The target is a PE domain-containing protein from Micromonospora.

Target sequence: MDADVMALARQAGQALVAAMASDAWAVVRDGLTRVYARLDESRAKEVAAALEDSRSSVLAGRSSPEFVATRWQGRLEALLEVYPNQAERLRDVVVHATSLAGADFGRQAGGGTSTSGNGQIIASNTGGGIIWS

Starting minibinder sequence: SSSTLYRERQTAAAVAEFAAAKRRRGVPADLAARIVEAVYAYRDGKNEAEFREMERVLRKNGLDDLLREMRRLGA

A model of the two together, with the target as the first chain:
Amino acid sequence: MDADVMALARQAGQALVAAMASDAWAVVRDGLTRVYARLDESRAKEVAAALEDSRSSVLAGRSSPEFVATRWQGRLEALLEVYPNQAERLRDVVVHATSLAGADFGRQAGGGTSTSGNGQIIASNTGGGIIWS
Amino acid sequence: SSSTLYRERQTAAAVAEFAAAKRRRGVPADLAARIVEAVYAYRDGKNEAEFREMERVLRKNGLDDLLREMRRLGA
């Protein structure tokens, strides 16, 4: 397996777990489900159910976040071995999820902390400080 | 961390190697993918019926080697 594909699967597992307690959950769940739906609609339904069960298990303390991330990393590695062309779709999910985590809904970025958006991650604010992105 | 993480990585490695080997040997991609997903659904205890259906399909089509491999992965 390509090292880039392995890293992508790992990143997806981490993004999945990171999203479980955040407003990004639905975006990550639906993105992953759509990757499978392009292959088989019945599989997509089972994947959606498995994702919700994984979330419930982590939030209830029945499974560690590390175990669940590792489990999904493995499922995605196997998927990408069979369907390498799905790597671009999976990457889009990971990029989107990471963007939402970095945006941090409801935060007034730039309150003395560097942010992205204009590449100016420099916390140099004046009275006219622009905040977000 | 725990021994469950180690076992999970062992399972993932075996499943990925199965998928890679089948791709190289020209097994239809959709068949290989269905076997992979049936294994994960079974090991999670969530869809034994899918696993048994795949066993029936493989047996009926004389794909005994694939059936044996799927059973090993689900063990």

Every structure and outcome here is a computed prediction, and none has been confirmed by experiment.

## Alanine at 36

Problem: What happens on changing the binder's valine 36 to alanine, in helix 2?

Solution: The design scores far below the starting sequence, which remains the reference. Val36 rests against target Ala78, whereas the alanine variant cannot be placed reliably on the target. The smaller side chain probably leaves a gap in a close nonpolar fit.

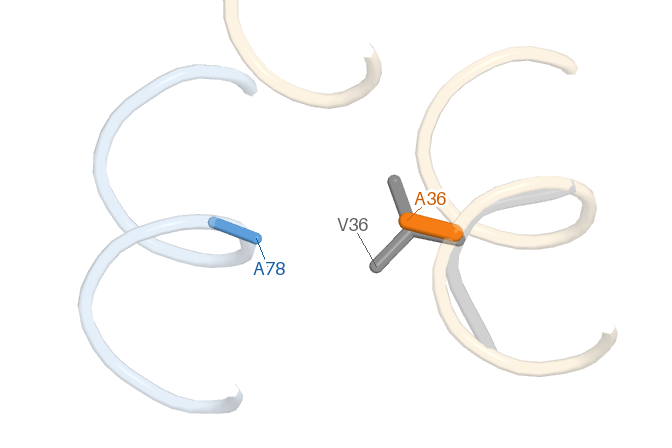
Valine 36 (gray) to alanine (orange), overlaid on the reference pose, with target Ala78 in blue. These views use one predicted model apiece and draw its polar contacts as dashes; only those that persist from model to model count as bonds in the text.

## Methionine at 19, alanine at 50

Problem: How does the binder fare with alanine 19 to methionine in helix 1, plus glutamate 50 to alanine in helix 3?

Solution: The pair brings a large predicted loss. Ala19 grazes target Ala78, Glu81 and Val82, while Glu50 forms a salt bridge with target Arg43. The variant has no dependable docking. Crowding or the missing charge could be responsible, but the two substitutions cannot be separated.

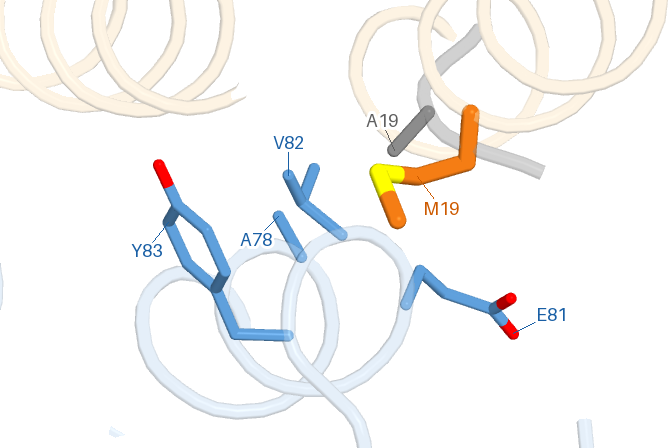
Alanine 19 to methionine, overlaid on the reference pose, with target Ala78, Glu81, Val82 and Tyr83.

## Tryptophan at 37

Problem: What comes of glutamate 37 to tryptophan, in the binder's second helix?

Solution: It scores far below the reference. Glu37 lies against target Tyr36 and Arg43 and pairs with target Arg75. With tryptophan, the binder's placement is uncertain. A bulky neutral ring seems a poor replacement for an acid between two arginines.

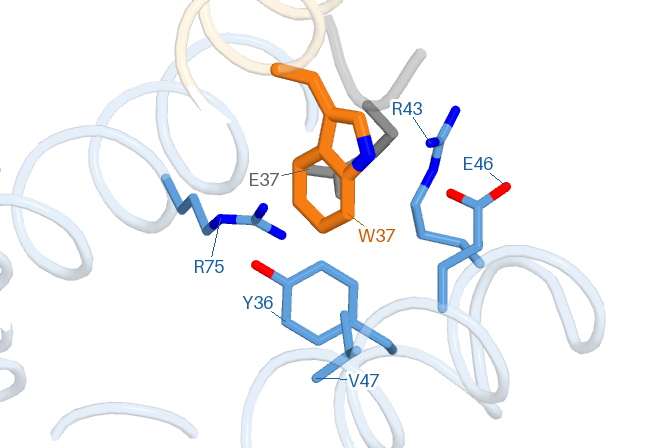
Glutamate 37 to tryptophan, with target Tyr36, Arg43 and Arg75.

## Aspartate at 8

Problem: What is the effect of glutamate 8 to aspartate, in the binder's first helix?

Solution: A large predicted loss follows. Glu8 contacts target Phe67 and Thr70 and makes a salt bridge to target Arg71. Aspartate keeps the charge, yet no convincing complex emerges, suggesting that glutamate's extra methylene supplies needed reach or packing.

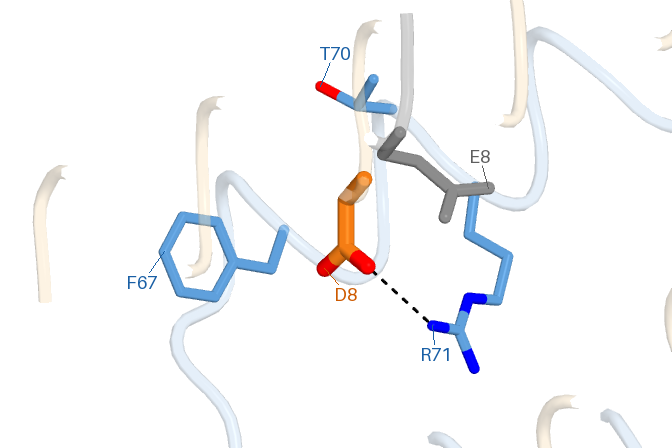
Glutamate 8 to aspartate, with target Phe67, Thr70 and Arg71.

## Alanine at 37

Problem: How does the binder respond to glutamate 37 to alanine?

Solution: This design also scores far below the reference. Alanine cannot form Glu37's salt bridge with target Arg75, and the docking is unreliable. Since both a large and a small neutral residue lose, the missing carboxylate is a likelier cause than size alone.

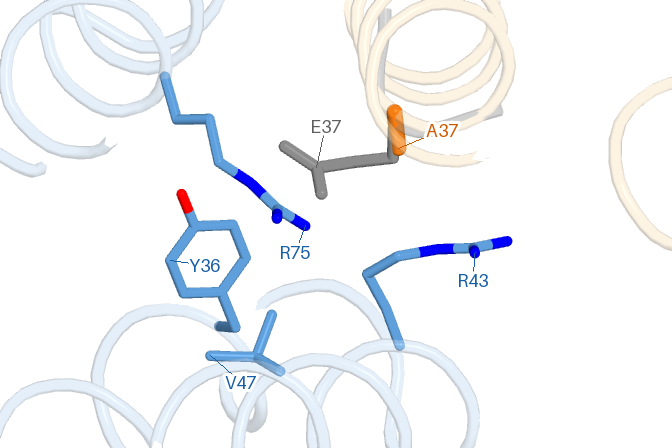
Glutamate 37 to alanine, overlaid on the reference pose, with target Tyr36, Arg43 and Arg75.

## Serine at 29

Problem: What does alanine 29 to serine do, early in the binder's second helix?

Solution: It gives a predicted loss. Both residues sit against target Tyr83, so the contacts do not explain the difference. A polar hydroxyl may suit the aromatic ring less well than a methyl group does.

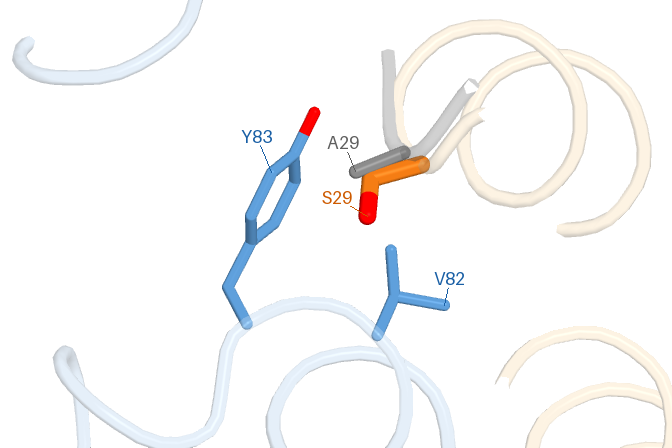
Alanine 29 to serine, with target Val82 and Tyr83.

## Methionine at 20, glutamine at 44

Problem: What if the binder combines alanine 20 to methionine in helix 1 with aspartate 44 to glutamine in helix 2?

Solution: The predicted loss is large. Ala20 touches target Glu81, and Asp44 bridges to target Arg71 and Arg75. The variant's arrangement is too uncertain to assign contacts. Added bulk, lost charge or both may be the cause.

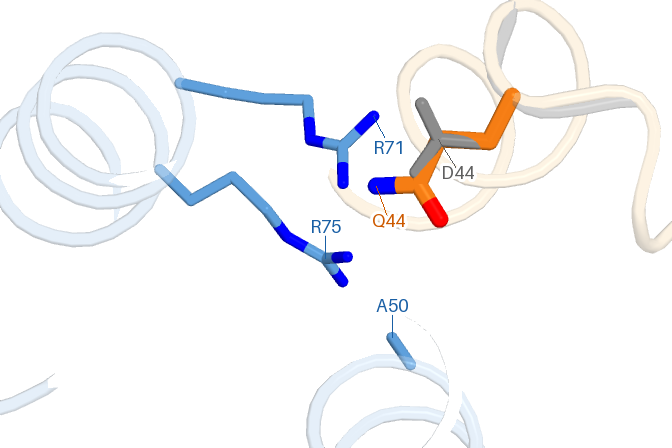
Aspartate 44 to glutamine, with target Ala50, Arg71 and Arg75.

## Methionine at 36

Problem: Where does valine 36 to methionine leave the binder?

Solution: It scores far below the reference. Val36's fit against target Ala78 gives way to a complex that cannot be modelled with confidence. Taken with the alanine result, this suggests a space sized for a compact, branched side chain.

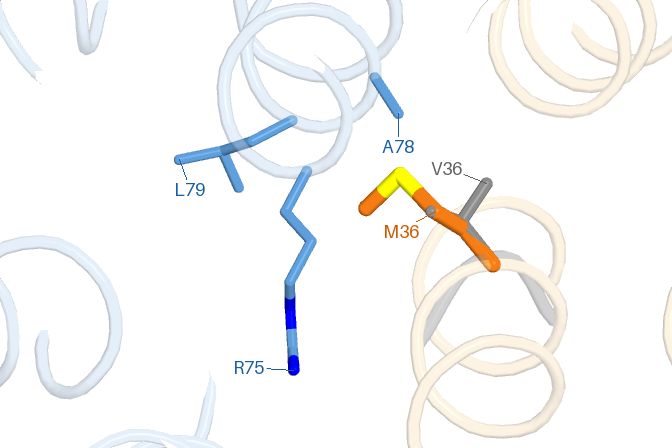
Valine 36 to methionine, with target Arg75, Ala78 and Leu79.

## Arginine at 16

Problem: What follows from alanine 16 to arginine, in the binder's first helix?

Solution: The result is a predicted gain, and this design becomes the reference. Ala16 only brushes target Met1 and Glu81. Arg16 reaches target Met6 and forms a salt bridge with target Glu77, so its length and positive charge both plausibly help.

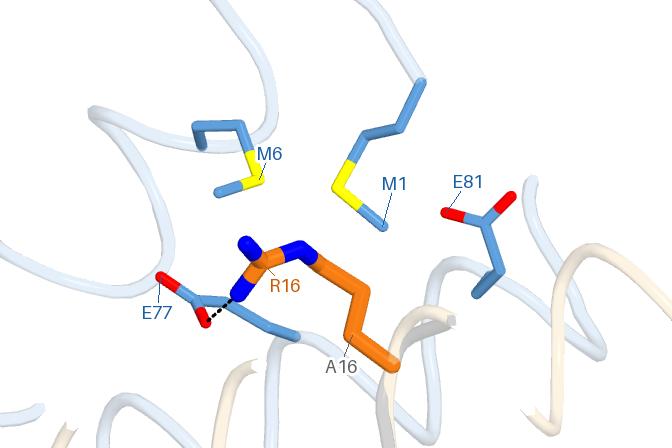
Alanine 16 to arginine, with target Met1, Met6, Glu77 and Glu81.

## Glutamate at 12

Problem: How does alanine 12 to glutamate fare, one turn before the binder's Arg16?

Solution: It scores far below the new reference. Ala12 makes scant contact with target Gly74 and Glu77. Glu12 hydrogen-bonds to the Gly74 backbone but brings its negative charge near Glu77, and binder Arg16 loses touch with target Met6. Repulsion and crowding probably outweigh the added bond.

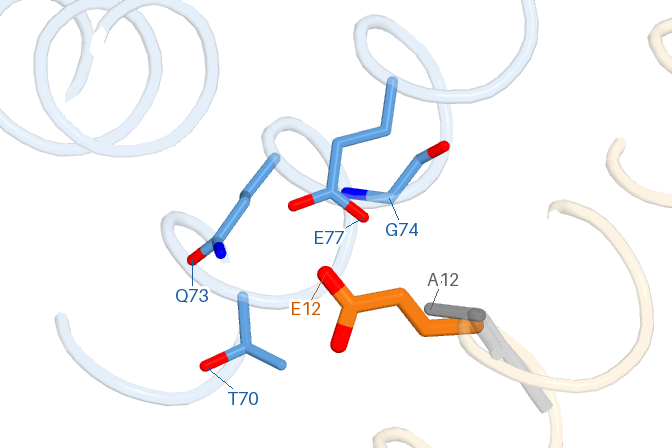
Alanine 12 to glutamate, with target Thr70, Gln73, Gly74 and Glu77.

## Leucine at 22

Problem: What happens with lysine 22 to leucine, late in the binder's first helix?

Solution: A large predicted gain makes this design the reference. Neither residue keeps a consistent contact with the target. Elsewhere, binder Glu37 gains a hydrogen bond to target Tyr36, while binder Arg23 loses one to the backbone of target Glu81. This exchange does not explain the gain; leucine may stabilize the binder's own fold.

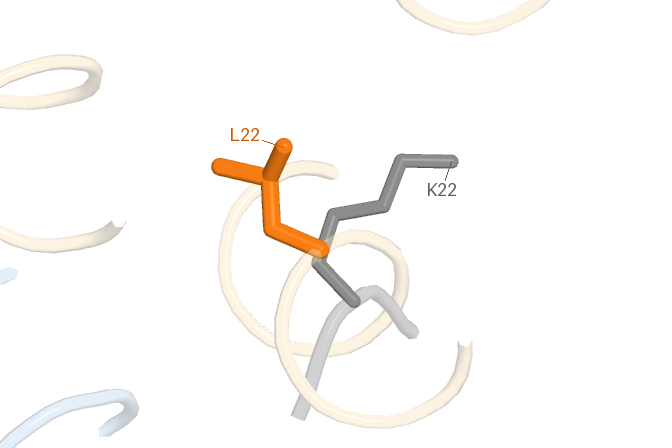
Lysine 22 to leucine, with no target residue near enough to draw.

## Serine at 4, leucine at 33

Problem: What results from pairing the binder substitutions threonine 4 to serine, in helix 1, and alanine 33 to leucine, in helix 2?

Solution: The design scores above the reference and replaces it. Ser4 has less contact with target Phe67 than Thr4 does. Where Ala33 meets only target Leu39, Leu33 also reaches Arg43, Leu79 and Tyr83. Fuller hydrophobic packing may explain the gain, though neither substitution is tested alone. It comes despite lost contacts, including binder Glu37's hydrogen bond to target Tyr36 and binder Asp44's salt bridge to target Arg75.

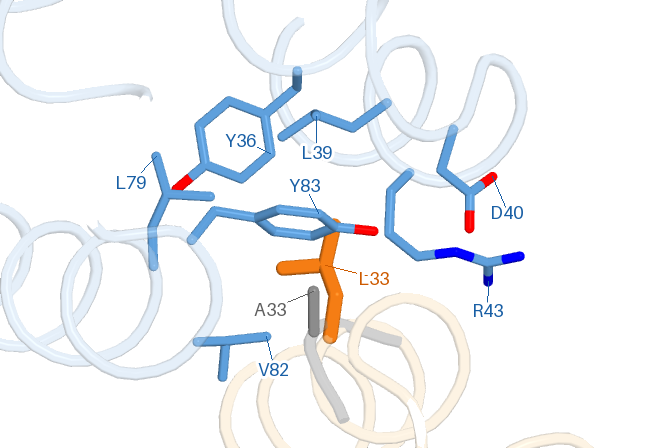
Alanine 33 to leucine, with target Leu39, Arg43, Leu79 and Tyr83.

## Arginine at 44

Problem: What does aspartate 44 to arginine do, at the end of the binder's second helix?

Solution: It causes a large predicted loss. Asp44 pairs with target Arg71, whereas Arg44 lies against target Thr70 in a shifted complex. Binder Leu5 parts from target Glu66 and Thr70, and binder Glu8 from target Phe67. Repulsion from the target's arginines probably displaces the binder.

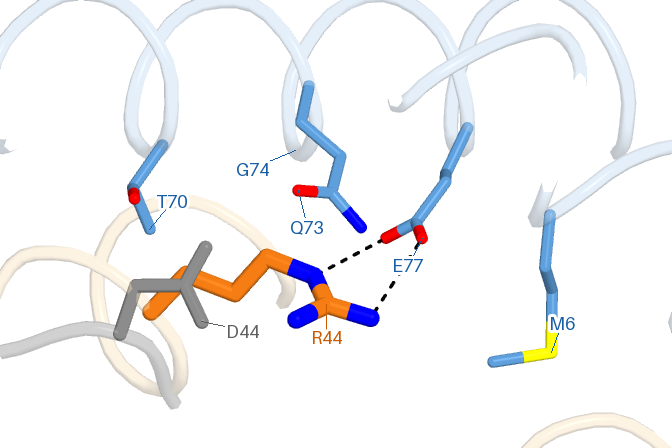
Aspartate 44 to arginine, with the reference binder overlaid on the new pose, near target Thr70, Gln73 and Gly74.

## Alanine at 16

Problem: How does the current binder respond to reverting arginine 16 to alanine?

Solution: It scores about level with the reference, which keeps Arg16. Arginine's packing against target Met1 and Met6 and its salt bridge to Glu77 give way to glancing contacts, while binder Arg9 picks up target Thr70. Arg16 may matter less once the later substitutions are present.

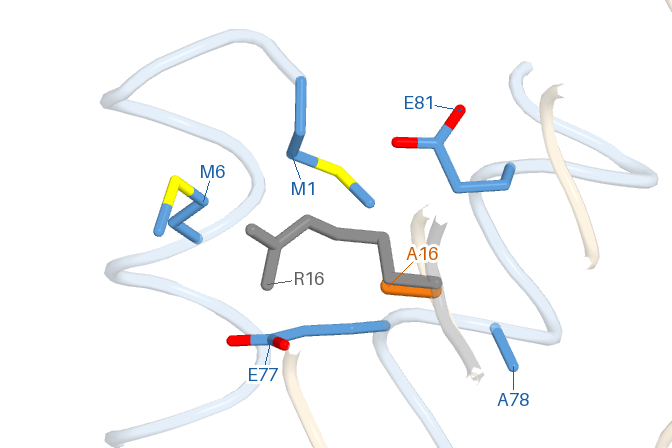
Arginine 16 to alanine, with target Met1, Met6, Glu77, Ala78 and Glu81.

## Lysine at 29

Problem: What comes of changing the binder's alanine 29 to lysine?

Solution: The prediction is essentially unchanged, and Ala29 stays. Lys29 keeps the contact with target Tyr83 and adds Val82, to no evident benefit. Its methylene chain may offer the nonpolar surface that serine lacks.

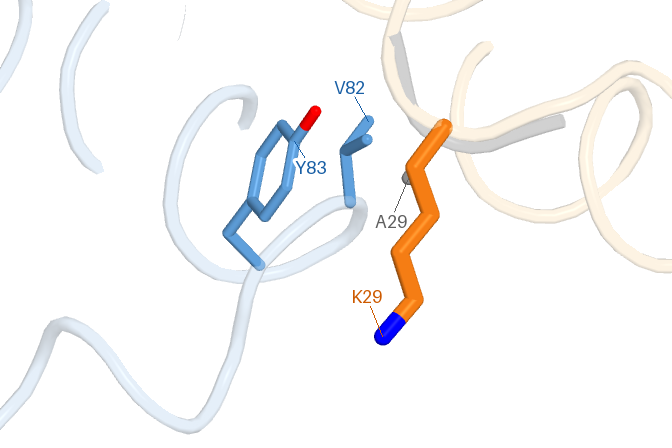
Alanine 29 to lysine, with target Val82 and Tyr83.

## Glutamate at 40

Problem: What is the effect of tyrosine 40 to glutamate, in the binder's second helix?

Solution: The design roughly ties with the reference, so Tyr40 remains. Tyrosine lies across target Arg71, Gly74 and Arg75. Glutamate still touches Arg75 and adds a salt bridge and a backbone hydrogen bond with Arg71. Meanwhile, binder Asp44 regains its bridge to target Arg75, but binder Val36 loses target Ala78. Charge pairing seems to offset lost packing.

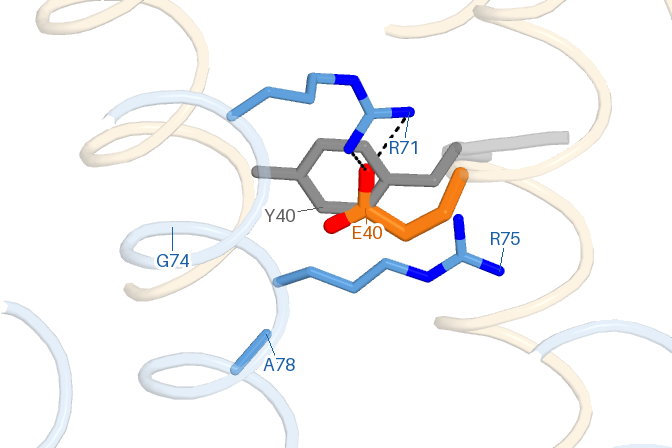
Tyrosine 40 to glutamate, with target Arg71, Gly74, Arg75 and Ala78.

## What the predictions favor

The best design carries threonine 4 to serine, alanine 16 to arginine, lysine 22 to leucine and alanine 33 to leucine. It scores far above the start, and its interface is modelled with confidence.

Final sequence: SSSSLYRERQTAAAVREFAAALRRRGVPADLALRIVEAVYAYRDGKNEAEFREMERVLRKNGLDDLLREMRRLGA

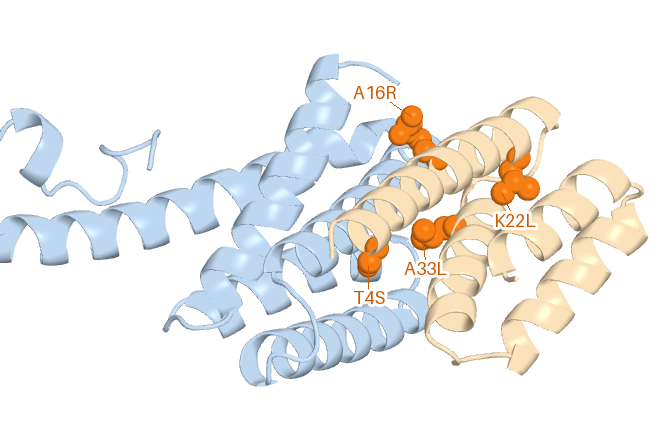
The final complex, with the target pale blue, the binder pale orange and the substituted side chains as orange spheres.

The predictions favor acidic binder residues facing the target's arginines: Glu8 and Asp44 at Arg71, Glu37 at Arg75, and Glu50 at Arg43, although Glu50 is never tested alone. They also favor fitted nonpolar side chains: valine at 36 against target Ala78, alanine or lysine at 29 against target Tyr83, and probably leucine at 33 among target Leu39, Leu79 and Tyr83.

Away from the interface, leucine is strongly preferred to lysine at binder position 22. Arginine at 16 complements target Glu77, though its benefit depends on the rest of the sequence, and position 40 accepts tyrosine or glutamate.

For predicted binding, the binder changes to avoid are shortening Glu8, neutralizing Glu37, shrinking or enlarging Val36, placing serine at 29, and setting like charges together, as with glutamate at 12 or arginine at 44.